# Nanobody substitutions against a DUF309 domain-containing protein

Our target is a DUF309 domain-containing protein from a Leptospiraceae bacterium.

Target sequence: MQGGDQSPIPRPSPFELERFARAINAQQFYEAHEILEEAWIALGRPRPSFVQGLVQLAAGLEQLKRNNTFGARTLTQRGLENCSLDPSGLPGPAYRFLQEMKEYAEAGFQGPYPEIRHETSSD

Starting nanobody, numbered sequentially along its chain, as is the target: QVQLVESGGGLVQAGGSLRLSCAASGIGLHILNMAWYRQDPGKQRALVARIGSLGDTDYDDSVKGRFTISRDNAKNTVHLQMNSLKPEDTAVYYCNAGLLPPSSDYWGQGTQVTVSS

The predicted pose of the binder on its target:
């Protein structure tokens, strides 16, 4: 198969992204982390990568659930940076989630956990 | 490698206009807070204008009504439209991008704006 084509940037499948979103929305952050960590490994552990970024955000939410706010902020910062350094392939709902995570961290993780919302939501 | 590159500076007469541009490479601007700072010799950089990732803007009082910050996420650029320029607007202007304080700030190299009488 190896041709001279310009290969697309490696991405998780839409199925993997939907499983991640469902896990995040169910506050199953450890499971969400595992779903995309497995995908990231299968993609060859690219760096920087929005996949790794999303894995780090899930890990940050898990640390917050375990009352480790300092670890949550560190992972959130890393995750948002990875998503910014590798922005191609991010789906629309992921961008809104990133913005919500950024605002959540800026507010000191106050209020309900961010969710990944369907495209039909208005603000 | 992340780069922010400013352009559009130069010499202009008082009352004139300039449009500064900041082009980013190696990083997407979509979720970043973007800003323009100015630096006078011997002073710390001072905020001129900012635009958040959601499009919210804020301006230093000295430039309100004269300067407009805007972003074009599709072109990965930020702009500062500078109208009704005054000699006191003379400074080096820097583009800044940030995620979460206090970390992850990126800076351009600066562009000189000189406003003559």
């Amino acid at each position: 198969m190896q041709g001279g084509d310009q290969s697309p940037i490696p991405r998780p499948s839409p199925f993997e992204l939907e499983r991640f979103a469902r896990a995040i929305n169910a506050q199953q952050f450890y499971e969400a982390h595992e779903i995309l960590e497995e995908a990231w490994i299968a993609l060859g552990r690219p760096r920087p990568s929005f996949v790794q970024g999303l894995v780090q955000l899930a890990a940050g939410l898990e640390q917050l659930k375990r009352n480790n706010t300092f670890g949550a902020r560190t992972l959130t910062q890393r995750g948002l940076e990875n998503c910014s350094l590798d922005p191609s392939g991010l789906p629309g709902p992921a961008y809104r989630f990133l913005q919500e995570m950024k605002e959540y961290a800026e507010a000191g993780f106050q209020g309900p956990y961010p969710e990944i919302r369907h495209e039909t939501s208005s603000d | 490698q992340v780069q922010l590159v400013e352009s559009g500076g130069g010499l202009v007469q008082a009352g004139g206009s300039l449009r500064l541009s900041c082009a980013a490479s190696g990083i997407g601007l979509h979720i970043l807070n973007m800003a323009w700072y100015r630096q006078d010799p011997g002073k710390q950089r001072a905020l001129v204008a900012r635009i958040g990732s959601l499009g919210d803007t804020d301006y230093d009082d000295s430039v309100k009504g004269r300067f407009t910050i805007s972003r074009d996420n599709a072109k990965n650029t930020v702009h500062l439209q500078m109208n009704s320029l005054k000699p006191e607007d003379t400074a080096v202007y820097y583009c800044n991008a940030g995620l979460l304080p206090p970390s992850s700030d990126y800076w351009g190299q600066g562009t000189q704006v000189t406003v003559s009488s």

All the structures and binding outcomes here come from computation, and none has been measured.

## Round 1: L99->V

We begin in the binder's CDR3 loop with L99->V, where leucine rests against L80 and E81 on a target helix. Our model estimates that the substitution boosts binding, so we carry it forward. Valine keeps those partners. Its shorter, branched side chain may fit more neatly or steady the loop, though the contacts alone do not explain the gain.

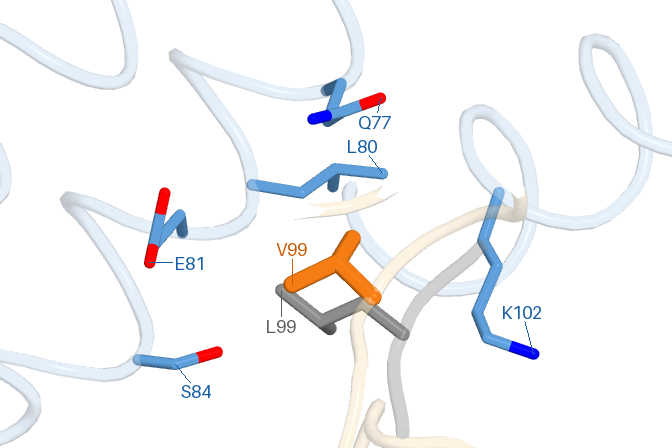
L99->V beside target Q77, L80, E81, S84 and K102, with the old side chain gray, the new one orange and target residues blue. In every panel, a dashed line is a polar contact in that particular model; the text follows the consensus of the predictions, so the two can differ.

## Round 2: Y106->D

Further along CDR3, we try Y106->D on a tyrosine that hydrogen-bonds to the target's E81. Owing to this substitution, the modelled complex weakens sharply, and the binder has no reliable placement. Aspartate is shorter and cannot normally donate that hydrogen bond. It probably also repels E81, since both are negatively charged.

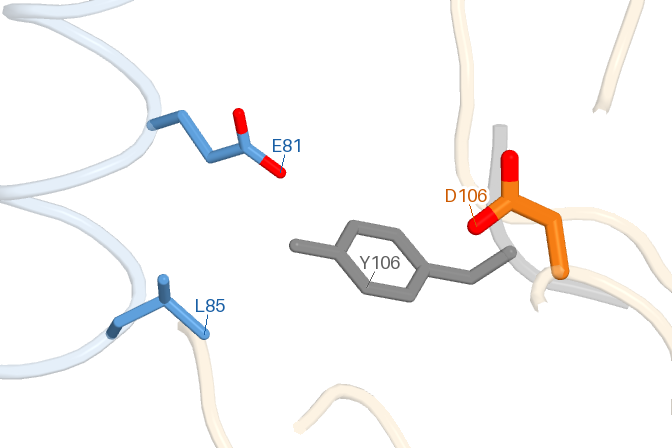
Y106->D, laid onto the earlier pose, with target E81 and L85.

## Round 3: L32->T

Now to CDR1 and L32->T, at a leucine that only grazes the target's S84. There is reason to expect that this makes binding much weaker, and no dependable complex emerges. So faint a contact hardly explains the loss. Perhaps leucine supports the loop from within, a job the smaller, more polar threonine does poorly.

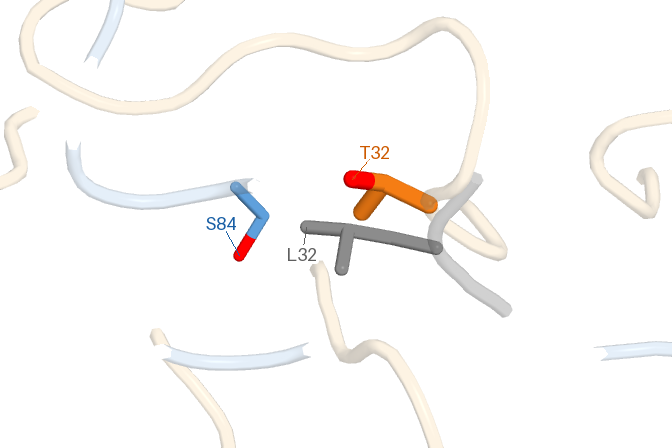
L32->T near target S84.

## Round 4: S53->Y

In CDR2, the binder's S53 hydrogen-bonds to Q99 and K102 on a second target helix, and we try S53->Y. This variant's affinity is estimated to be far lower than that of the running best, with its position on the target uncertain. Tyrosine keeps a hydroxyl, but holds it at the end of a large ring, probably too far out to replace serine's.

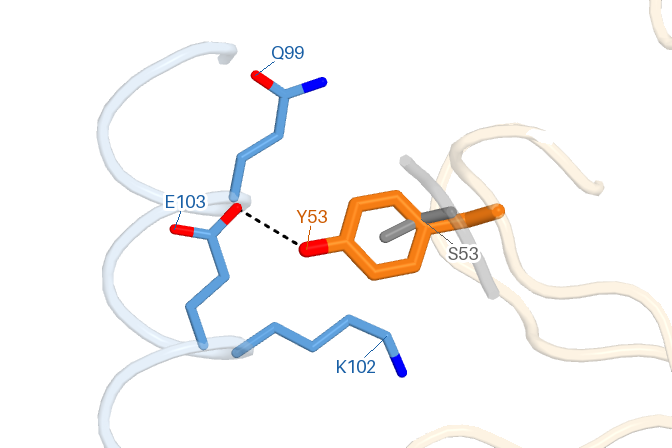
S53->Y with target Q99, K102 and E103.

## Round 5: I27->S

Back in CDR1, I27->S replaces an isoleucine that lies against the target's S84 and L85. By our prediction, the variant probably binds far less strongly, and the model cannot settle on how it sits. A small polar serine likely leaves L85 without the nonpolar cover that isoleucine provides.

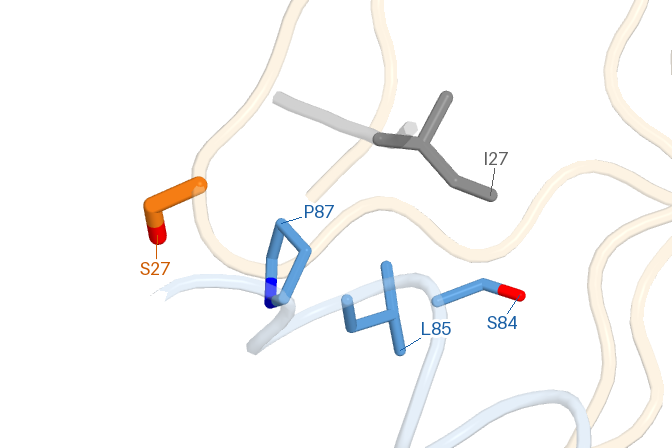
I27->S, laid onto the earlier pose, with target S84, L85 and P87.

## Round 6: S53->V

We return to the binder's serine that bonds with target Q99 and K102, this time with S53->V. The variant's predicted affinity decreases steeply, and no trustworthy arrangement appears. Valine is only modestly larger, but it has no hydroxyl. That suggests the position needs a polar group as well as a compact shape.

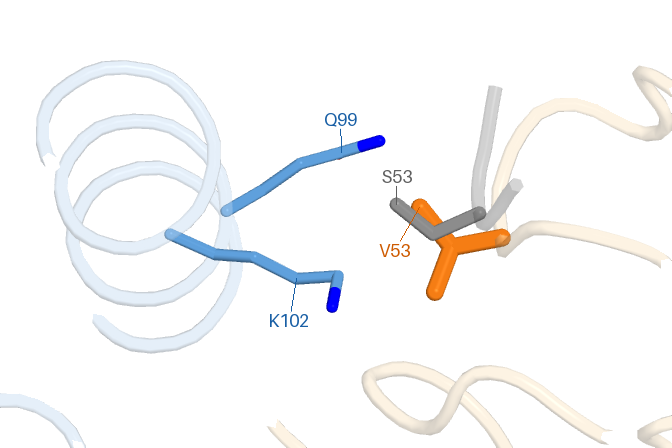
S53->V with target Q99 and K102.

## Round 7: S53->R

With S53->R, the same serine, still bonded to target Q99 and K102, becomes arginine. Our model estimates that this greatly diminishes binding, leaving the docking in doubt. Arginine can form hydrogen bonds, but it is long and brings positive charge toward K102. An aromatic, an aliphatic and a basic replacement all seem to lack what serine offers, a polar group close to the backbone.

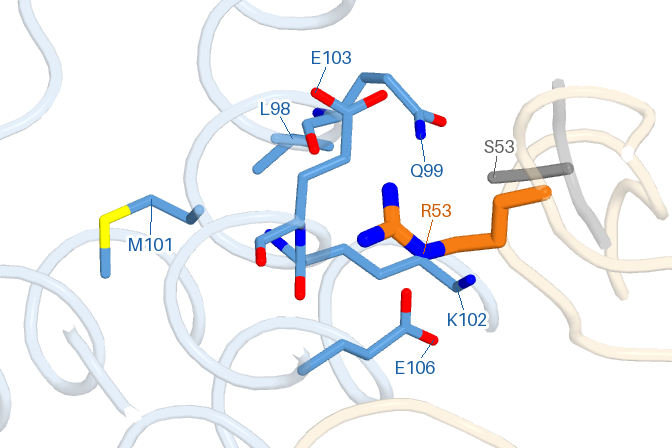
S53->R, laid onto the earlier pose, with target residues including Q99, K102, E103 and E106.

## Round 8: P101->L

Next comes P101->L in CDR3, where proline's backbone hydrogen-bonds to the target's R73. Owing to this substitution, the modelled complex strengthens greatly, and it joins L99->V in the running best.

Leucine keeps the R73 bond, adds a backbone hydrogen bond to the target's E106 and nestles against that residue. Proline has no backbone NH to donate, so replacing it plausibly supplies the missing donor. CDR1 gains too: the binder's H30 now meets target L90, while the binder's I31 meets target Y95 and bonds through its backbone to target K102. The whole nanobody may be seating more snugly.

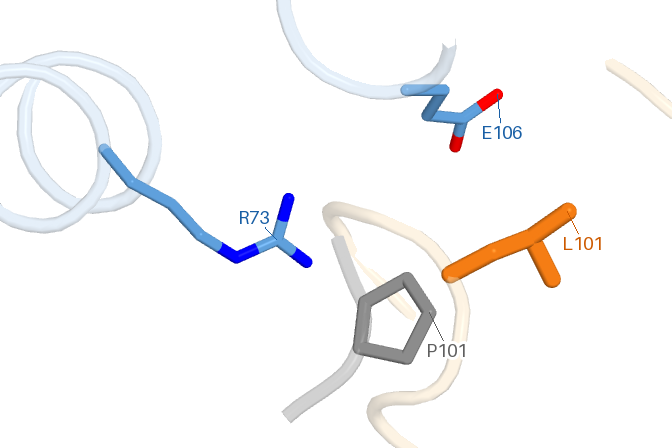
P101->L with target R73 and E106.

## Round 9: G26->E

At the start of CDR1, G26->E replaces a glycine that just brushes the target's L85. There is reason to expect that this makes binding much weaker, and the predicted placement is unreliable. The slight contact tells us little. Glycine may permit a backbone turn that other residues resist, or the new charge may be unwelcome near the target's E81 and D86.

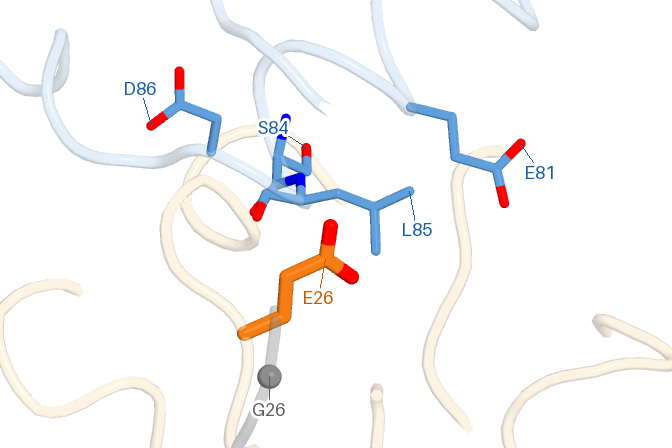
G26->E, laid onto the earlier pose, with target E81, S84, L85 and D86.

## Round 10: L32->S

In the running best, the binder's L32 now presses against the target's S84, and we try L32->S. Affinity is estimated to be far lower than that of the running best, with no convincing complex. Serine, like threonine, takes away nonpolar bulk. Both results fit the idea that leucine helps hold CDR1 in shape while offering the target a small packing surface.

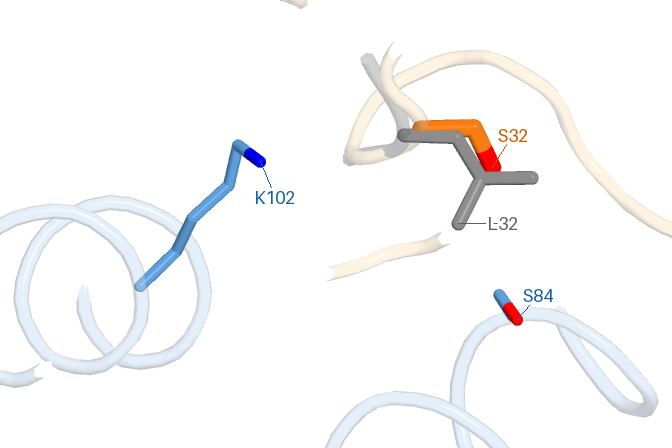
L32->S with target S84 and K102.

## Round 11: V99->E

The binder's V99 now sits against target Q77, L80 and E81, and its backbone hydrogen-bonds to target K102. Here we try V99->E. The model suggests that this variant probably binds far less strongly, and cannot place it with assurance. Glutamate would push a charge against nonpolar L80 and next to the like-charged E81, both likely costly.

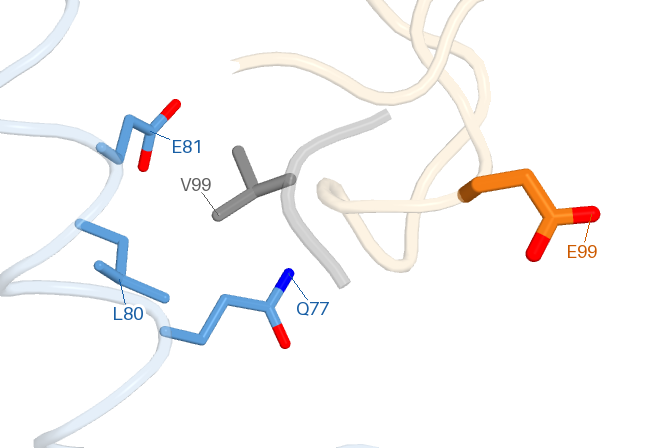
V99->E, laid onto the earlier pose, with target Q77, L80 and E81.

## Round 12: G26->D

G26->D revisits the CDR1 glycine at the fringe of the target's L85. The variant's computed affinity decreases sharply, and its orientation is unresolved. Shortening the acidic side chain evidently does not help, and the contacts offer no clear explanation. Since both replacements are acidic, we cannot separate a dislike of charge from a need for glycine's flexibility.

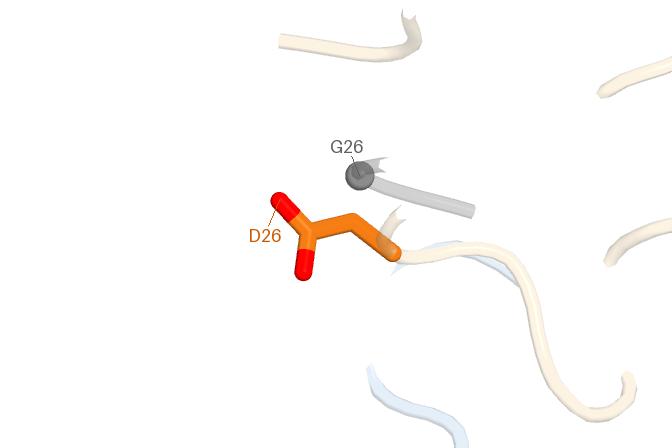
G26->D, laid onto the earlier pose, with no target residue near enough to be drawn.

## Round 13: L54->Y

In CDR2, L54->Y changes a leucine that leans on the target's Q99 and E103. Our model estimates that this severely diminishes binding, and it finds no dependable fit. Although those partners are polar, their side chains have carbon stretches that leucine can cover. A longer, flat ring may not suit that space.

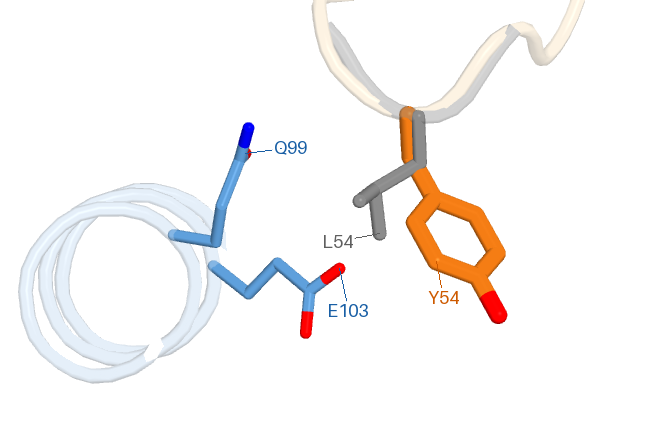
L54->Y, laid onto the earlier pose, with target Q99 and E103.

## Round 14: G28->E

The binder's G28, in CDR1, makes a backbone-to-backbone hydrogen bond with the target's S84, and we try G28->E. Owing to this substitution, the predicted complex weakens drastically and loses any well-defined arrangement. The bond brings the two chains close together, so a long, charged side chain probably crowds the target's loop around D86 and P87.

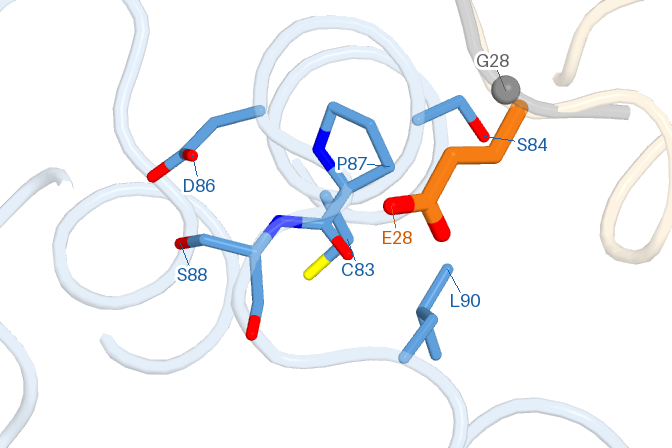
G28->E, laid onto the earlier pose, with target residues including S84, D86, P87 and L90.

## Round 15: L100->F

L100->F alters a CDR3 leucine that spans both target helices, touching R73, Q77 and L80 on one and K102, A105 and E106 on the other. There is reason to expect that this makes binding weaker, so leucine stays.

Phenylalanine keeps the other partners but loses L80 and K102. Its binder neighbors V99 and L101 give up their backbone bonds to target K102 and R73, respectively. The binder's S53 trades packing against K102 for a hydrogen bond, and the binder's Y106 gains packing against target E81, but the binder's D105 also approaches that like-charged residue. The ring probably sits less deeply between the helices and shifts the loop.

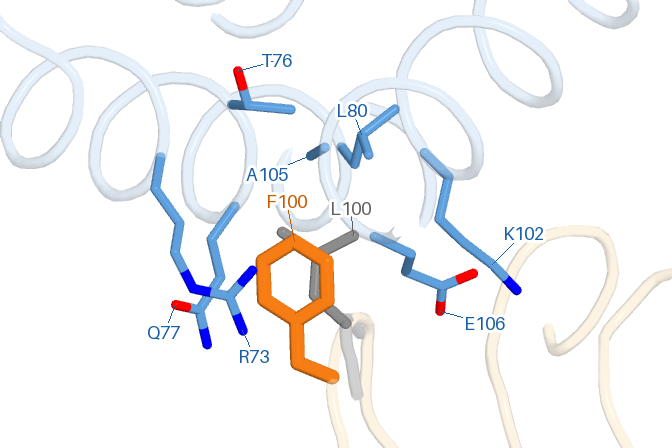
L100->F among target R73, T76, Q77, L80, K102, A105 and E106.

## Round 16: V99->Q

With V99->Q, we again replace the binder's valine that contacts target Q77, L80 and E81 and bonds through its backbone to K102. Affinity is estimated to be far lower than that of the running best, and the binding geometry is uncertain. Glutamine is neutral, so charge alone is unlikely to explain the glutamate result. This site appears to prefer a compact, nonpolar side chain.

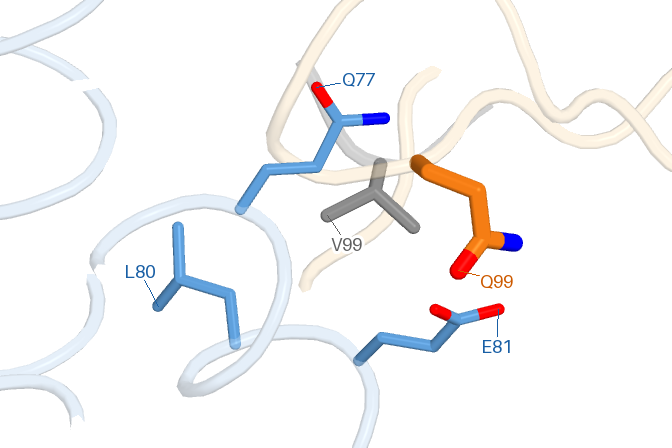
V99->Q, laid onto the earlier pose, with target Q77, L80 and E81.

## Round 17: G28->A

G28->A returns us to the CDR1 glycine whose backbone pairs with that of the target's S84. According to the model, this variant probably binds more strongly, and it becomes the running best. The backbone bond survives, and the added methyl group rests on the target's P87. There seems to be room for a small nonpolar addition here, though not for glutamate.

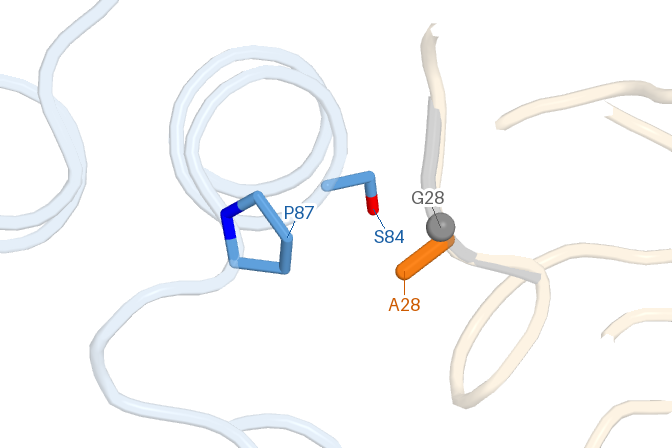
G28->A with target S84 and P87.

## Round 18: S103->Y

In CDR3, S103->Y replaces a serine that makes only glancing contact with the target's Q77. The variant's predicted affinity decreases, so we keep serine. Tyrosine does lie against Q77, but the binder's D105 loses its hydrogen bond to that residue. The binder's L100 also loses its backbone bond to target R73 and its contact with target T76. The ring apparently gains its own contact by displacing more useful ones.

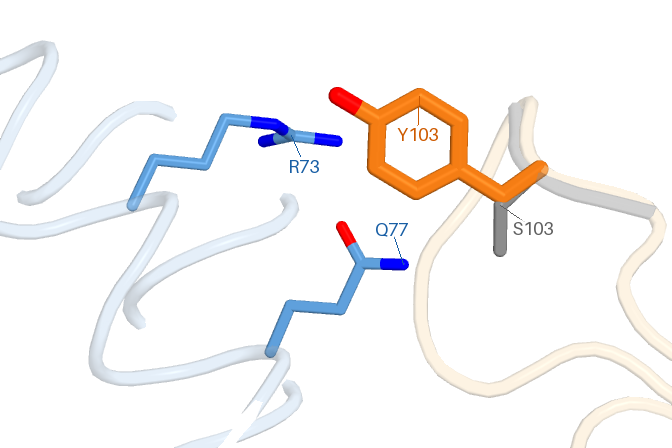
S103->Y with target R73 and Q77.

## What this target wants from a binder

The best design overall carries G28->A, L99->V and P101->L. It is predicted to bind far better than the starting nanobody, with a confidently modelled interface.

Final sequence: QVQLVESGGGLVQAGGSLRLSCAASGIALHILNMAWYRQDPGKQRALVARIGSLGDTDYDDSVKGRFTISRDNAKNTVHLQMNSLKPEDTAVYYCNAGVLLPSSDYWGQGTQVTVSS

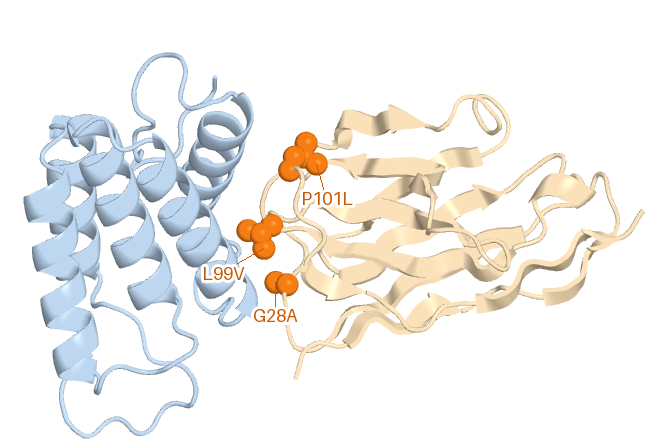
The whole final complex, with the target pale blue, the binder pale orange and the side chains that differ from the start as orange spheres.

In the binder's CDR3, the predictions favor aliphatic side chains fitted to the two target helices: compact V99 against target L80, and L100 reaching between the helices. At binder position 101 they favor leucine over proline, the largest gain, probably helped by a backbone free to bond with target E106. The binder's D105 and Y106 add hydrogen bonds to target Q77 and E81, and a small S103 leaves that network undisturbed.

In CDR1, the predictions favor keeping G26, nonpolar bulk at I27 and L32, and a small A28 against target P87. The binder's H30 and I31 meet the nonpolar patch around target Y95, and its N33 bonds to target K102 and E106, though these three positions are untested. In CDR2, the preference is for small, polar S53 and aliphatic L54 beside target Q99.

What the predictions disfavor on the binder is acidic side chains at 26, 28, 99 and 106, polar replacements at 27, 32 and 99, and aromatic rings at 53, 54, 100 and 103. Above all, they favor modest changes that add close packing while preserving the backbone hydrogen bonds to the target.